# Side-chain changes in a minibinder against a Leptolyngbya DUF7683 protein

The target is a DUF7683 domain-containing protein from an unclassified Leptolyngbya: MTDPIKVQTRSTSSPDSHSIIRVLRWYEKNGDRLVGETVLNTIELPDLQRLFQEAADNLMVDSYPVSVAQVEPLQRAIPEVIDLSAYDYYVGCDAI

The starting design is a 75-residue minibinder: QYYYDLPEEIRDEVVFQIRRRGNLSKIRRELREELGLSDDDIYDVIVDIAENDANFSPAEVSSLAFLFLLLVAQQ

Co-folded model of the target and the binder:
């Protein structure tokens, strides 16, 4: 069994709790077809707030378009190559 | 419960935004300003479209619905 016994230091079973994961998604230009997505395992909300110039109290629930200014830090966090000329990239989140 | 009868242009934009997992704040603002919908109504619209037009799985619908509730609570 690879699922650990629930560690009591942080629990997803809290009332109203969900785990929020941050995800890079990319889509075909001029369409709505999702081409790919990858989890941003090493980037935390404060880092994203700084990268996208959002306030510290903004939970960044919305989807944020990736421009040239955001590519380098995101590129370091993922194995996939970011190519803004090929796709529209967004930083978003999922509740799990 | 009946489907919300949104004007076609508004429905097309909401479908597009949901399929791109896009800007829930924009959806909320447009539906409130254009149609006078409450947040409860907007929640129902988002769930209906995610299930029926965007063909999201139950897990995807649940995620989107929770994110909308979080957005509302943040404001």
């Amino acid at each position: 069994m690879t699922d650990p016994i629930k560690v009591q230091t942080r629990s997803t079973s809290s009332p109203d709790s969900h785990s929020i994961i941050r995800v890079l998604r990319w889509y075909e230009k001029n369409g709505d077809r999702l081409v790919g997505e990858t989890v941003l395992n090493t980037i935390e909300l404060p880092d994203l707030q700084r990268l996208f110039q959002e306030a510290a109290d903004n939970l960044m629930v919305d989807s944020y378009p990736v421009s040239v200014a955001q590519v380098e830090p995101l590129q370091r966090a993922i194995p996939e190559v970011i190519d803004l000329s090929a796709y529209d990239y967004y930083v978003g989140c999922d509740a799990i | 419960q009946y489907y919300y009868d949104l004007p076609e242009e508004i429905r097309d934009e909401v479908v597009f935004q949901i399929r791109r997992r896009g800007n829930l704040s924009k959806i909320r603002r447009e539906l409130r300003e254009e149609l006078g919908l409450s947040d409860d109504d907007i929640y129902d619209v988002i769930v209906d479209i995610a299930e029926n037009d965007a063909n999201f799985s139950p897990a995807e619908v649940s995620s989107l619905a929770f994110l909308f509730l979080l957005l509302v609570a943040q404001q």

The site spans target strands carrying I20, Y27, Y90 and C93 to A95, and loops carrying acidic D32 and D62 and hydrophobic L59 and V61. Binder helix 1 meets target Y27, D32 and Y90, the start of helix 2 meets target D62, and helix 4 runs from target A95 to L59.

All structures here, and every gain, loss or lack of effect, are computed estimates rather than measurements. Each variant is made from, and compared with, the template, meaning the best design so far.

## F56M, E60V, S63T and L71I

What happens when helix 4 and a nearby loop change together?

The variant is predicted to destabilize the complex. Binder S63 hydrogen-bonds to the backbone of target A95, whereas T63 only grazes it, perhaps because a branched side chain fits less well. I71 sits more firmly against target V61, and positions 56 and 60 make no lasting target contact.

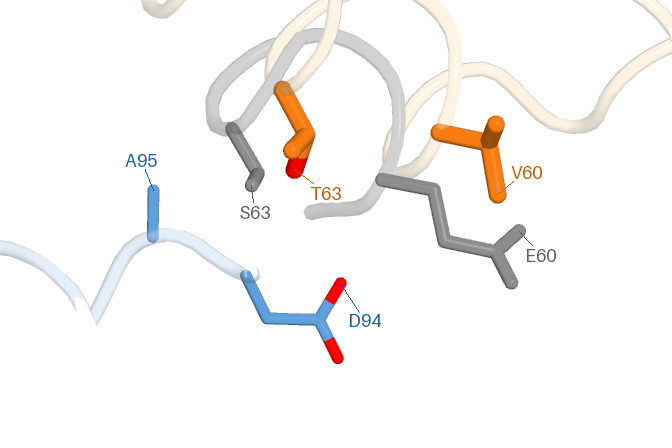
S63T and E60V, with old side chains gray, new ones orange, and target D94 and A95 blue. The close-ups each come from a single predicted structure, whose polar contacts are dashed; a bond that most other predictions lack is treated as absent in the text.

## L24Y and F66Y

How do tyrosines fare in helices 2 and 4?

Together they are predicted to stabilize the complex, and this variant becomes the template. Y24 keeps the backbone hydrogen bond to target D62, and Y66 rests against target H18, I20 and A95 as phenylalanine does. These contacts do not explain the gain, and neither change can be credited alone.

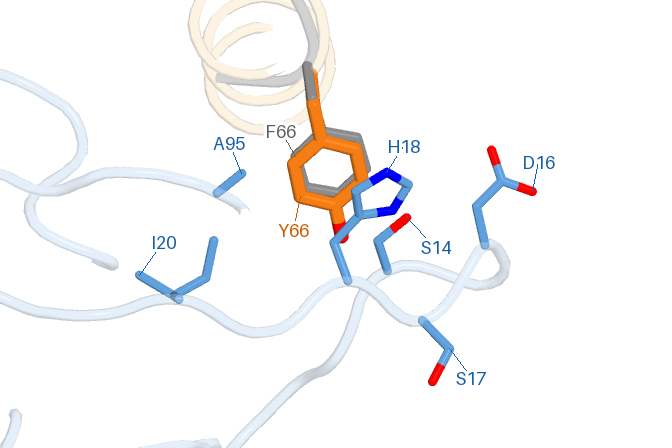
F66Y beside target H18, I20 and A95.

## S63N and L67F

What do larger side chains do at these helix 4 positions?

They are predicted to destabilize the complex strongly. N63 lacks serine's hydrogen bond to the backbone of target A95. F67 adds target I20 and D94 to leucine's contacts, but binder Q74 stops packing against target L59, so the extra bulk may disturb how the helix sits.

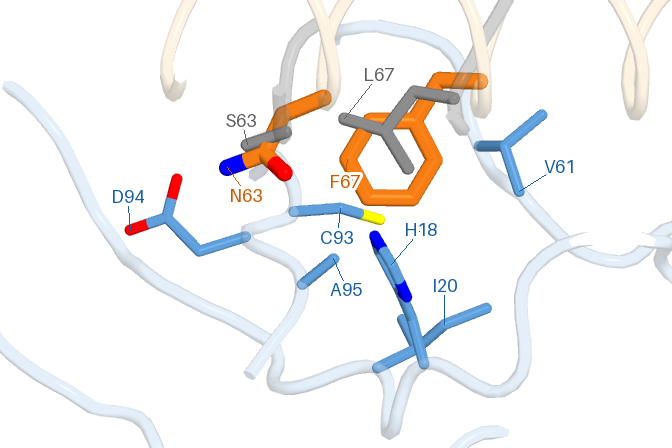
L67F and S63N with target I20, V61 and C93 to A95.

## Y66H, L67N, L70G and L71F

What if helix 4 presents a more polar face?

A large destabilization is predicted. H66 loses target H18 and I20, and G70 has no side chain to cover target L59 and V61, although F71 still reaches the latter. N67 gains hydrogen bonds to the target backbone at C93 and A95, which apparently cannot repay the lost hydrophobic burial. Glycine may also weaken the helix.

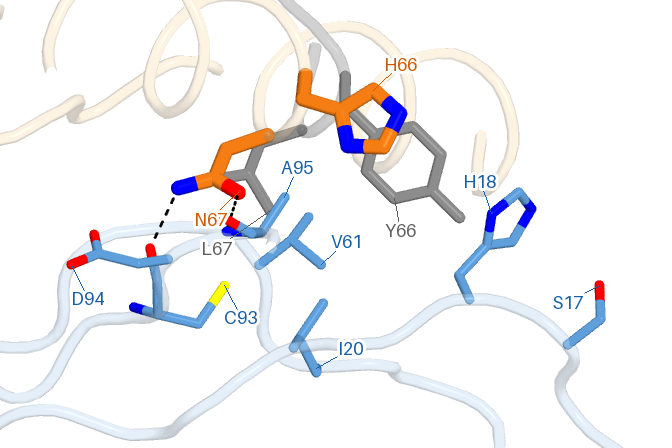
L67N and Y66H near target H18, I20, C93 and A95.

## L70F and L71I

How do other hydrophobic residues compare with these helix 4 leucines?

The pair is predicted to destabilize the complex. Position 70 still lies against target L59 and V61, and position 71 against target V61. With the same partners the cause is unclear, though side-chain shape may matter.

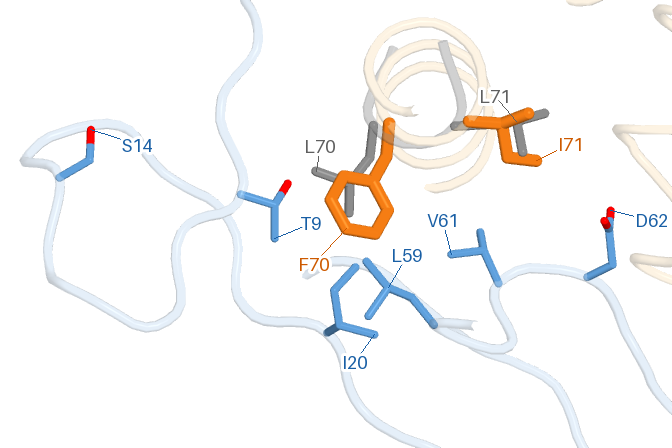
L70F and L71I facing target L59 and V61.

## F16W, N23A, Y24I and S25R

What follows from changing helix 1 along with the entry to helix 2?

The predicted effect is destabilizing. R25 trades serine's side-chain hydrogen bond to target D62 for a salt bridge, while A23 gains a backbone bond to that aspartate and I24 keeps one. However, W16 only brushes target D32, and binder G22 loses its backbone bond with target S63. The new charge pair seemingly does not offset the poorer fit elsewhere.

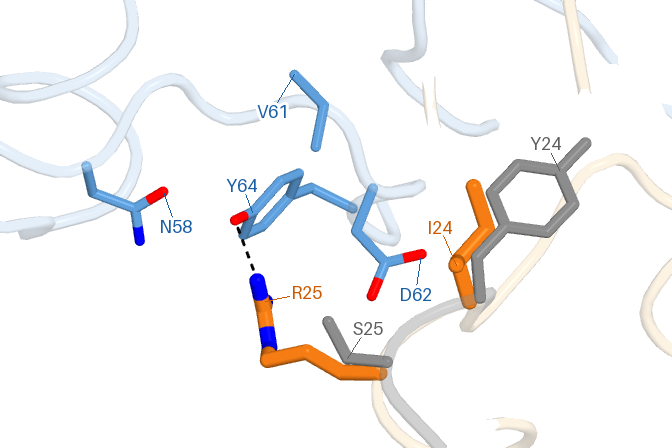
S25R and Y24I around target V61 and D62.

## E13F, Y24L, Y66F and L71I

What if both added tyrosines revert while helices 1 and 4 change further?

This is predicted to destabilize the complex. L24 still bonds to target D62, I71 still meets target V61, and position 13 stays out of the interface. F66 exchanges target H18 for V7, and binder R20 and G22 lose contact with target Y90 and S63, respectively. The result fits a benefit from the tyrosine pair without isolating it.

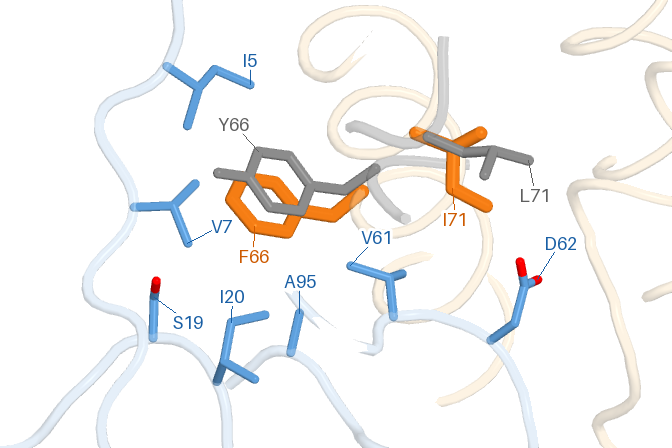
Y66F and L71I with target V7, I20, V61 and A95.

## N23R, Y24F, L35P and Y66F

How does the binder fare with two fewer hydroxyls, a loop arginine and a helix 2 proline?

The complex is predicted to be destabilized. F24 and F66 preserve the tyrosines' contacts, with F66 adding target I5, and R23 settles against target S63. Binder R20 loses its packing with target D32. P35 lies outside the interface but may distort its helix.

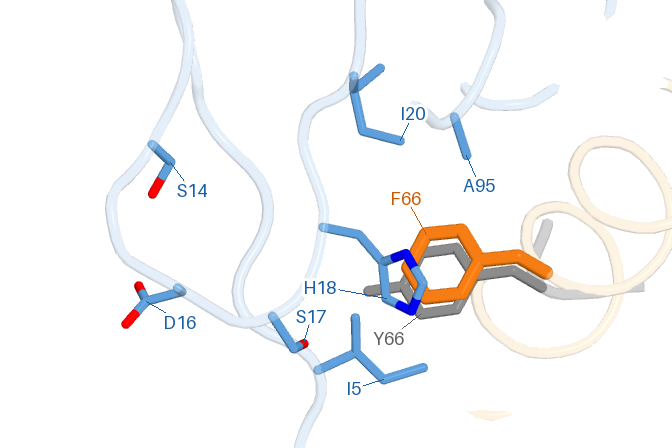
Y66F among target I5, H18, I20 and A95.

## F16L, S25K, Y66L and L67F

What comes of redistributing aromatic rings and adding a helix 2 lysine?

These changes are predicted to destabilize the complex greatly. L16 only skims target D32, and L66 loses target I20 while loosening from target H18 and A95. K25 lacks serine's side-chain bond to target D62. F67 again broadens its contacts in a much poorer variant, suggesting that touching more residues need not mean fitting better.

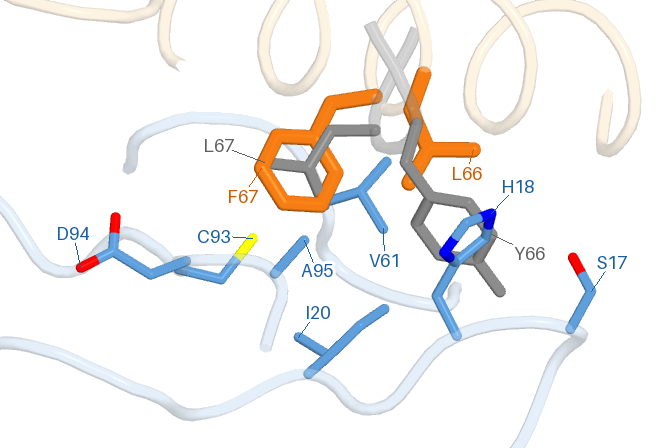
L67F and Y66L beside target H18, I20, V61 and A95.

## N23L and K26L

What do leucines do around the start of helix 2?

They are predicted to destabilize the complex. Like asparagine, L23 makes only glancing contact with target D62, and position 26 has no steady partner. The added hydrophobic surface probably goes unburied, while binder R20 and L71 lose their packing against target D32 and V61, respectively.

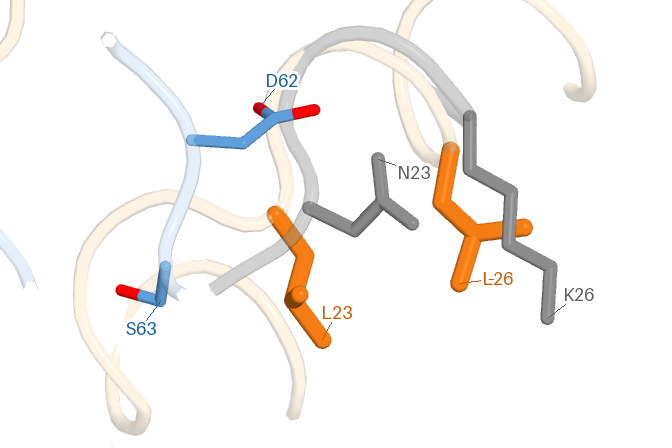
N23L and K26L with target D62 and S63.

## R20F and R21Q

What if two arginines at the end of helix 1 become neutral?

Destabilization is predicted. F20 keeps the backbone bond to target Y27 but loses arginine's hydrogen bond to target G31 and salt bridge with target D88. Q21 removes a like-charge approach to target R25 and bonds to target Y90. Yet the binder shifts and its R19 loses the salt bridge with target D32, so the lost charge pairs may dominate.

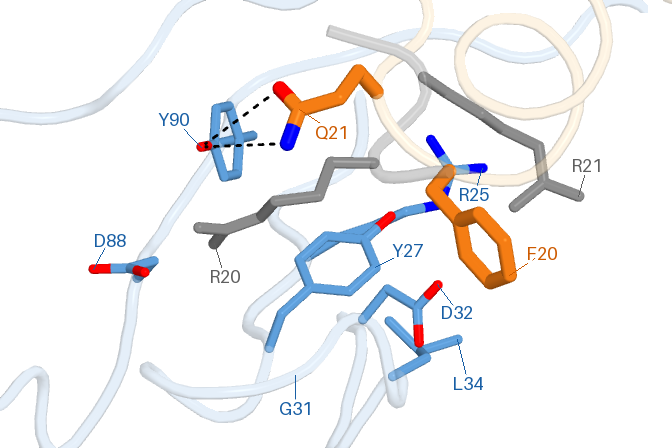
R20F and R21Q near target R25, Y27, D32, D88 and Y90.

## S63L and L71A

How does helix 4 respond when one side chain grows and another shrinks?

The variant is predicted to destabilize the complex severely. L63 leans on target D94 and A95 but cannot make serine's hydrogen bond, and binder Y66 and L67 both lose target A95, as though leucine props the helix away. A71 hardly reaches target V61.

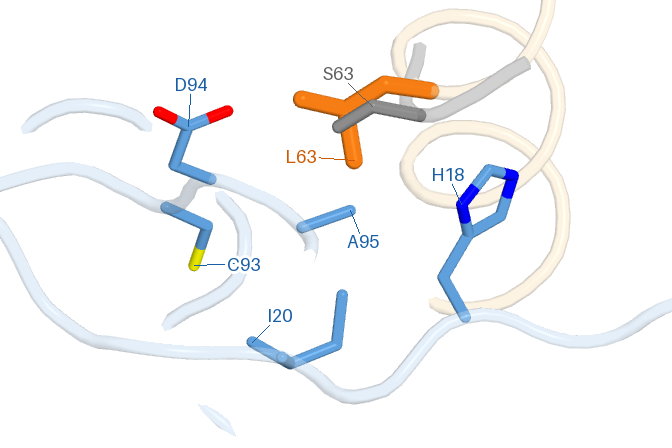
S63L next to target D94 and A95.

## R19A and R21Y

What happens when the arginines flanking binder R20 are replaced?

The changes are predicted to destabilize the complex. A19 gives up the salt bridge and packing with target D32. Y21 leaves target R25 for target Y27 and Y90, while binder R20 loses that Y90 contact and the binder moves. Easing repulsion at position 21 apparently does not cover these losses.

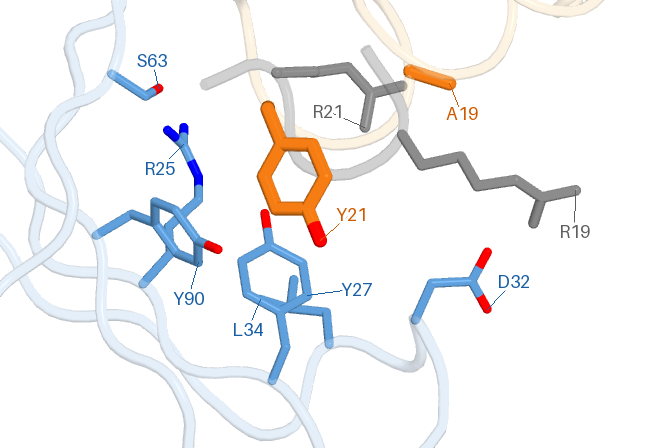
R21Y and R19A with target R25, Y27, D32 and Y90.

## R20N, G22Y, N23H and L67I

How do rings in the loop fare alongside changes in helices 1 and 4?

This combination has a destabilizing predicted effect. Y22 and H23 both reach target Y90, but glycine's backbone bond with target S63 disappears. N20 turns to target L34, and the salt bridges to target D88 and D32 are lost, a plausible cost. I67 swaps target A95 for D94.

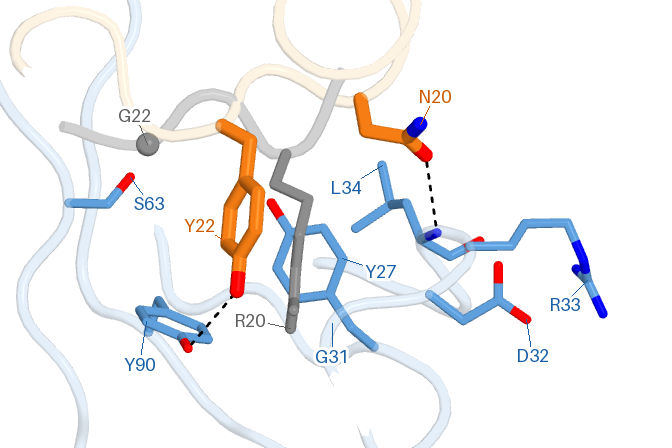
R20N and G22Y among target Y27, L34, S63 and Y90.

## R19E and R20W

What if helix 1 ends in an acid and a large ring?

The pair is predicted to destabilize the complex. E19 no longer engages target D32, as expected of like charges. W20 lies against target Y27, D32 and L34 but cannot form a salt bridge with target D88. This acidic region seems to prefer positive partners.

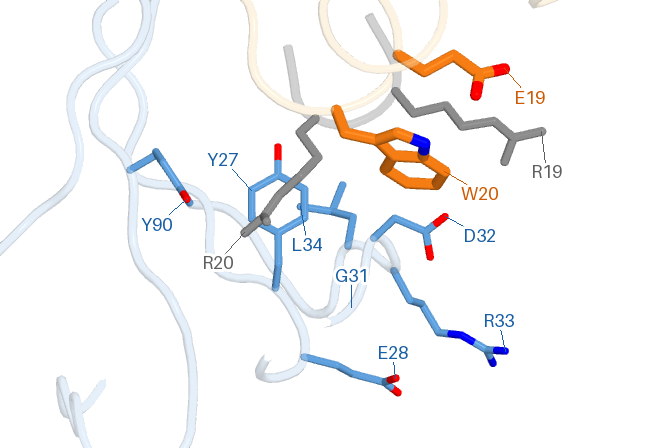
R20W and R19E beside target Y27, D32 and L34.

## F16R, Q17Y, N23M and L71Y

What do another arginine, a loop methionine and two more tyrosines bring?

They are predicted to stabilize the complex, and all four enter the template. M23 nestles against target S63 and Y90 and bonds through its backbone to target D62. R16 and Y71 retain contact with target D32 and V61, respectively, while Y17 has no steady partner. Binder R20 moves its salt bridge from target D88 to D32, and binder R19 takes over the backbone bond to target Y27. Methionine's flexible reach and the extra positive charge may both help, but neither is tested alone.

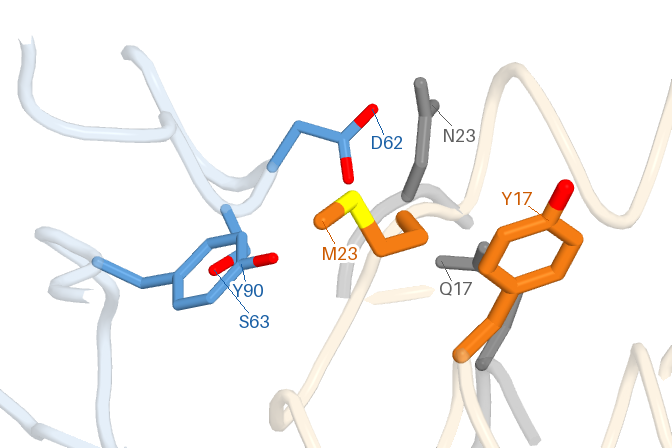
N23M and Q17Y with target D62, S63 and Y90.

## Y24F and K26L

What if the start of helix 2 becomes less polar?

Predicted stability is essentially unchanged, so the template stays. F24 keeps its backbone bond and packing with target D62 but loses target V61, and position 26 remains outside the interface. Binder L67 and L70 lose target D94 and L59, respectively. The hydroxyl of Y24 appears dispensable here.

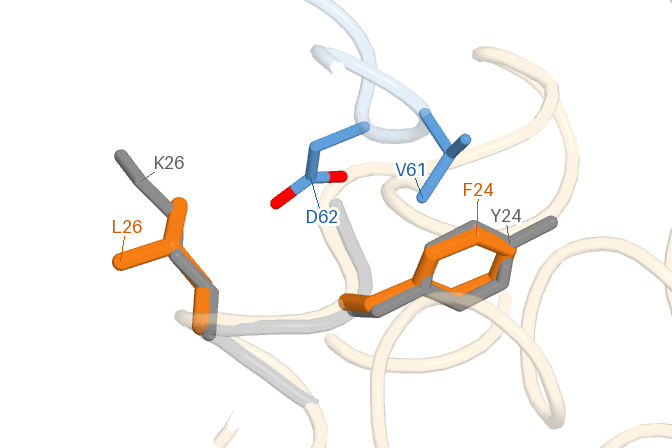
Y24F and K26L near target V61 and D62.

## R16E, Y24P, L70K and Q74E

How do new charges in helices 1 and 4 combine with a helix 2 proline?

They are predicted to destabilize the complex sharply. No reliable bound arrangement emerges, so explanations rest on the template's contacts. E16 may repel target D32, and P24 lacks the backbone NH that presumably bonds to target D62. K70 would put charge on target L59 and V61, and E74 would approach acidic target D57.

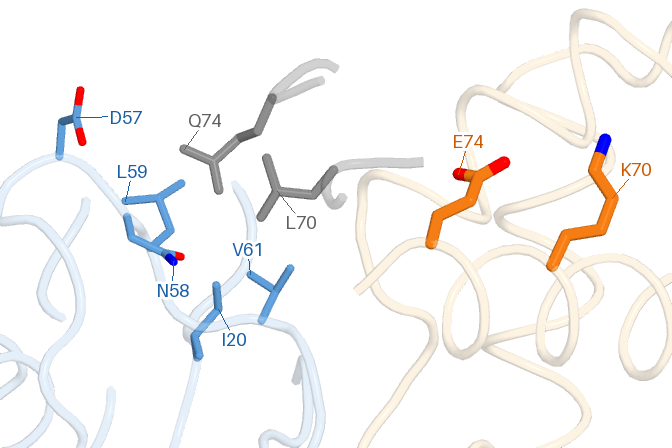
Q74E and L70K laid onto the template's pose, with target D57, L59 and V61.

## The final design and what the target wants

The best design overall carries F16R, Q17Y, N23M, L24Y, F66Y and L71Y: QYYYDLPEEIRDEVVRYIRRRGMYSKIRRELREELGLSDDDIYDVIVDIAENDANFSPAEVSSLAYLFLLYVAQQ

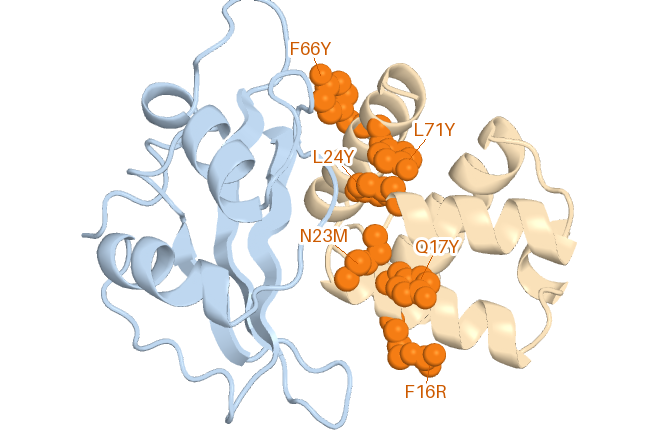
The final complex, with the target pale blue, the binder pale orange and side chains that differ from the start as orange spheres.

Because changes always come in groups, preferences at single positions are inferences. In helix 1, the predictions favor arginines at binder positions 19 and 20, and possibly 16, facing target D32. In the following turn they favor G22, a flexible M23 against target S63 and Y90, and an aromatic residue at 24 followed by S25, both hydrogen-bonded to target D62.

Along binder helix 4, they favor a small S63 bonding to the backbone of target A95, an aromatic Y66 near target H18, and leucines at 67 and 70 around target V61. Binder Y71 adjoins that patch, and Q74 bonds to the target backbone at D57 and L59.

The predictions disfavor variants that enlarge binder S63, put phenylalanine at 67, strip or charge the hydrophobic face of helix 4, or remove the positive charge at 19 or 20.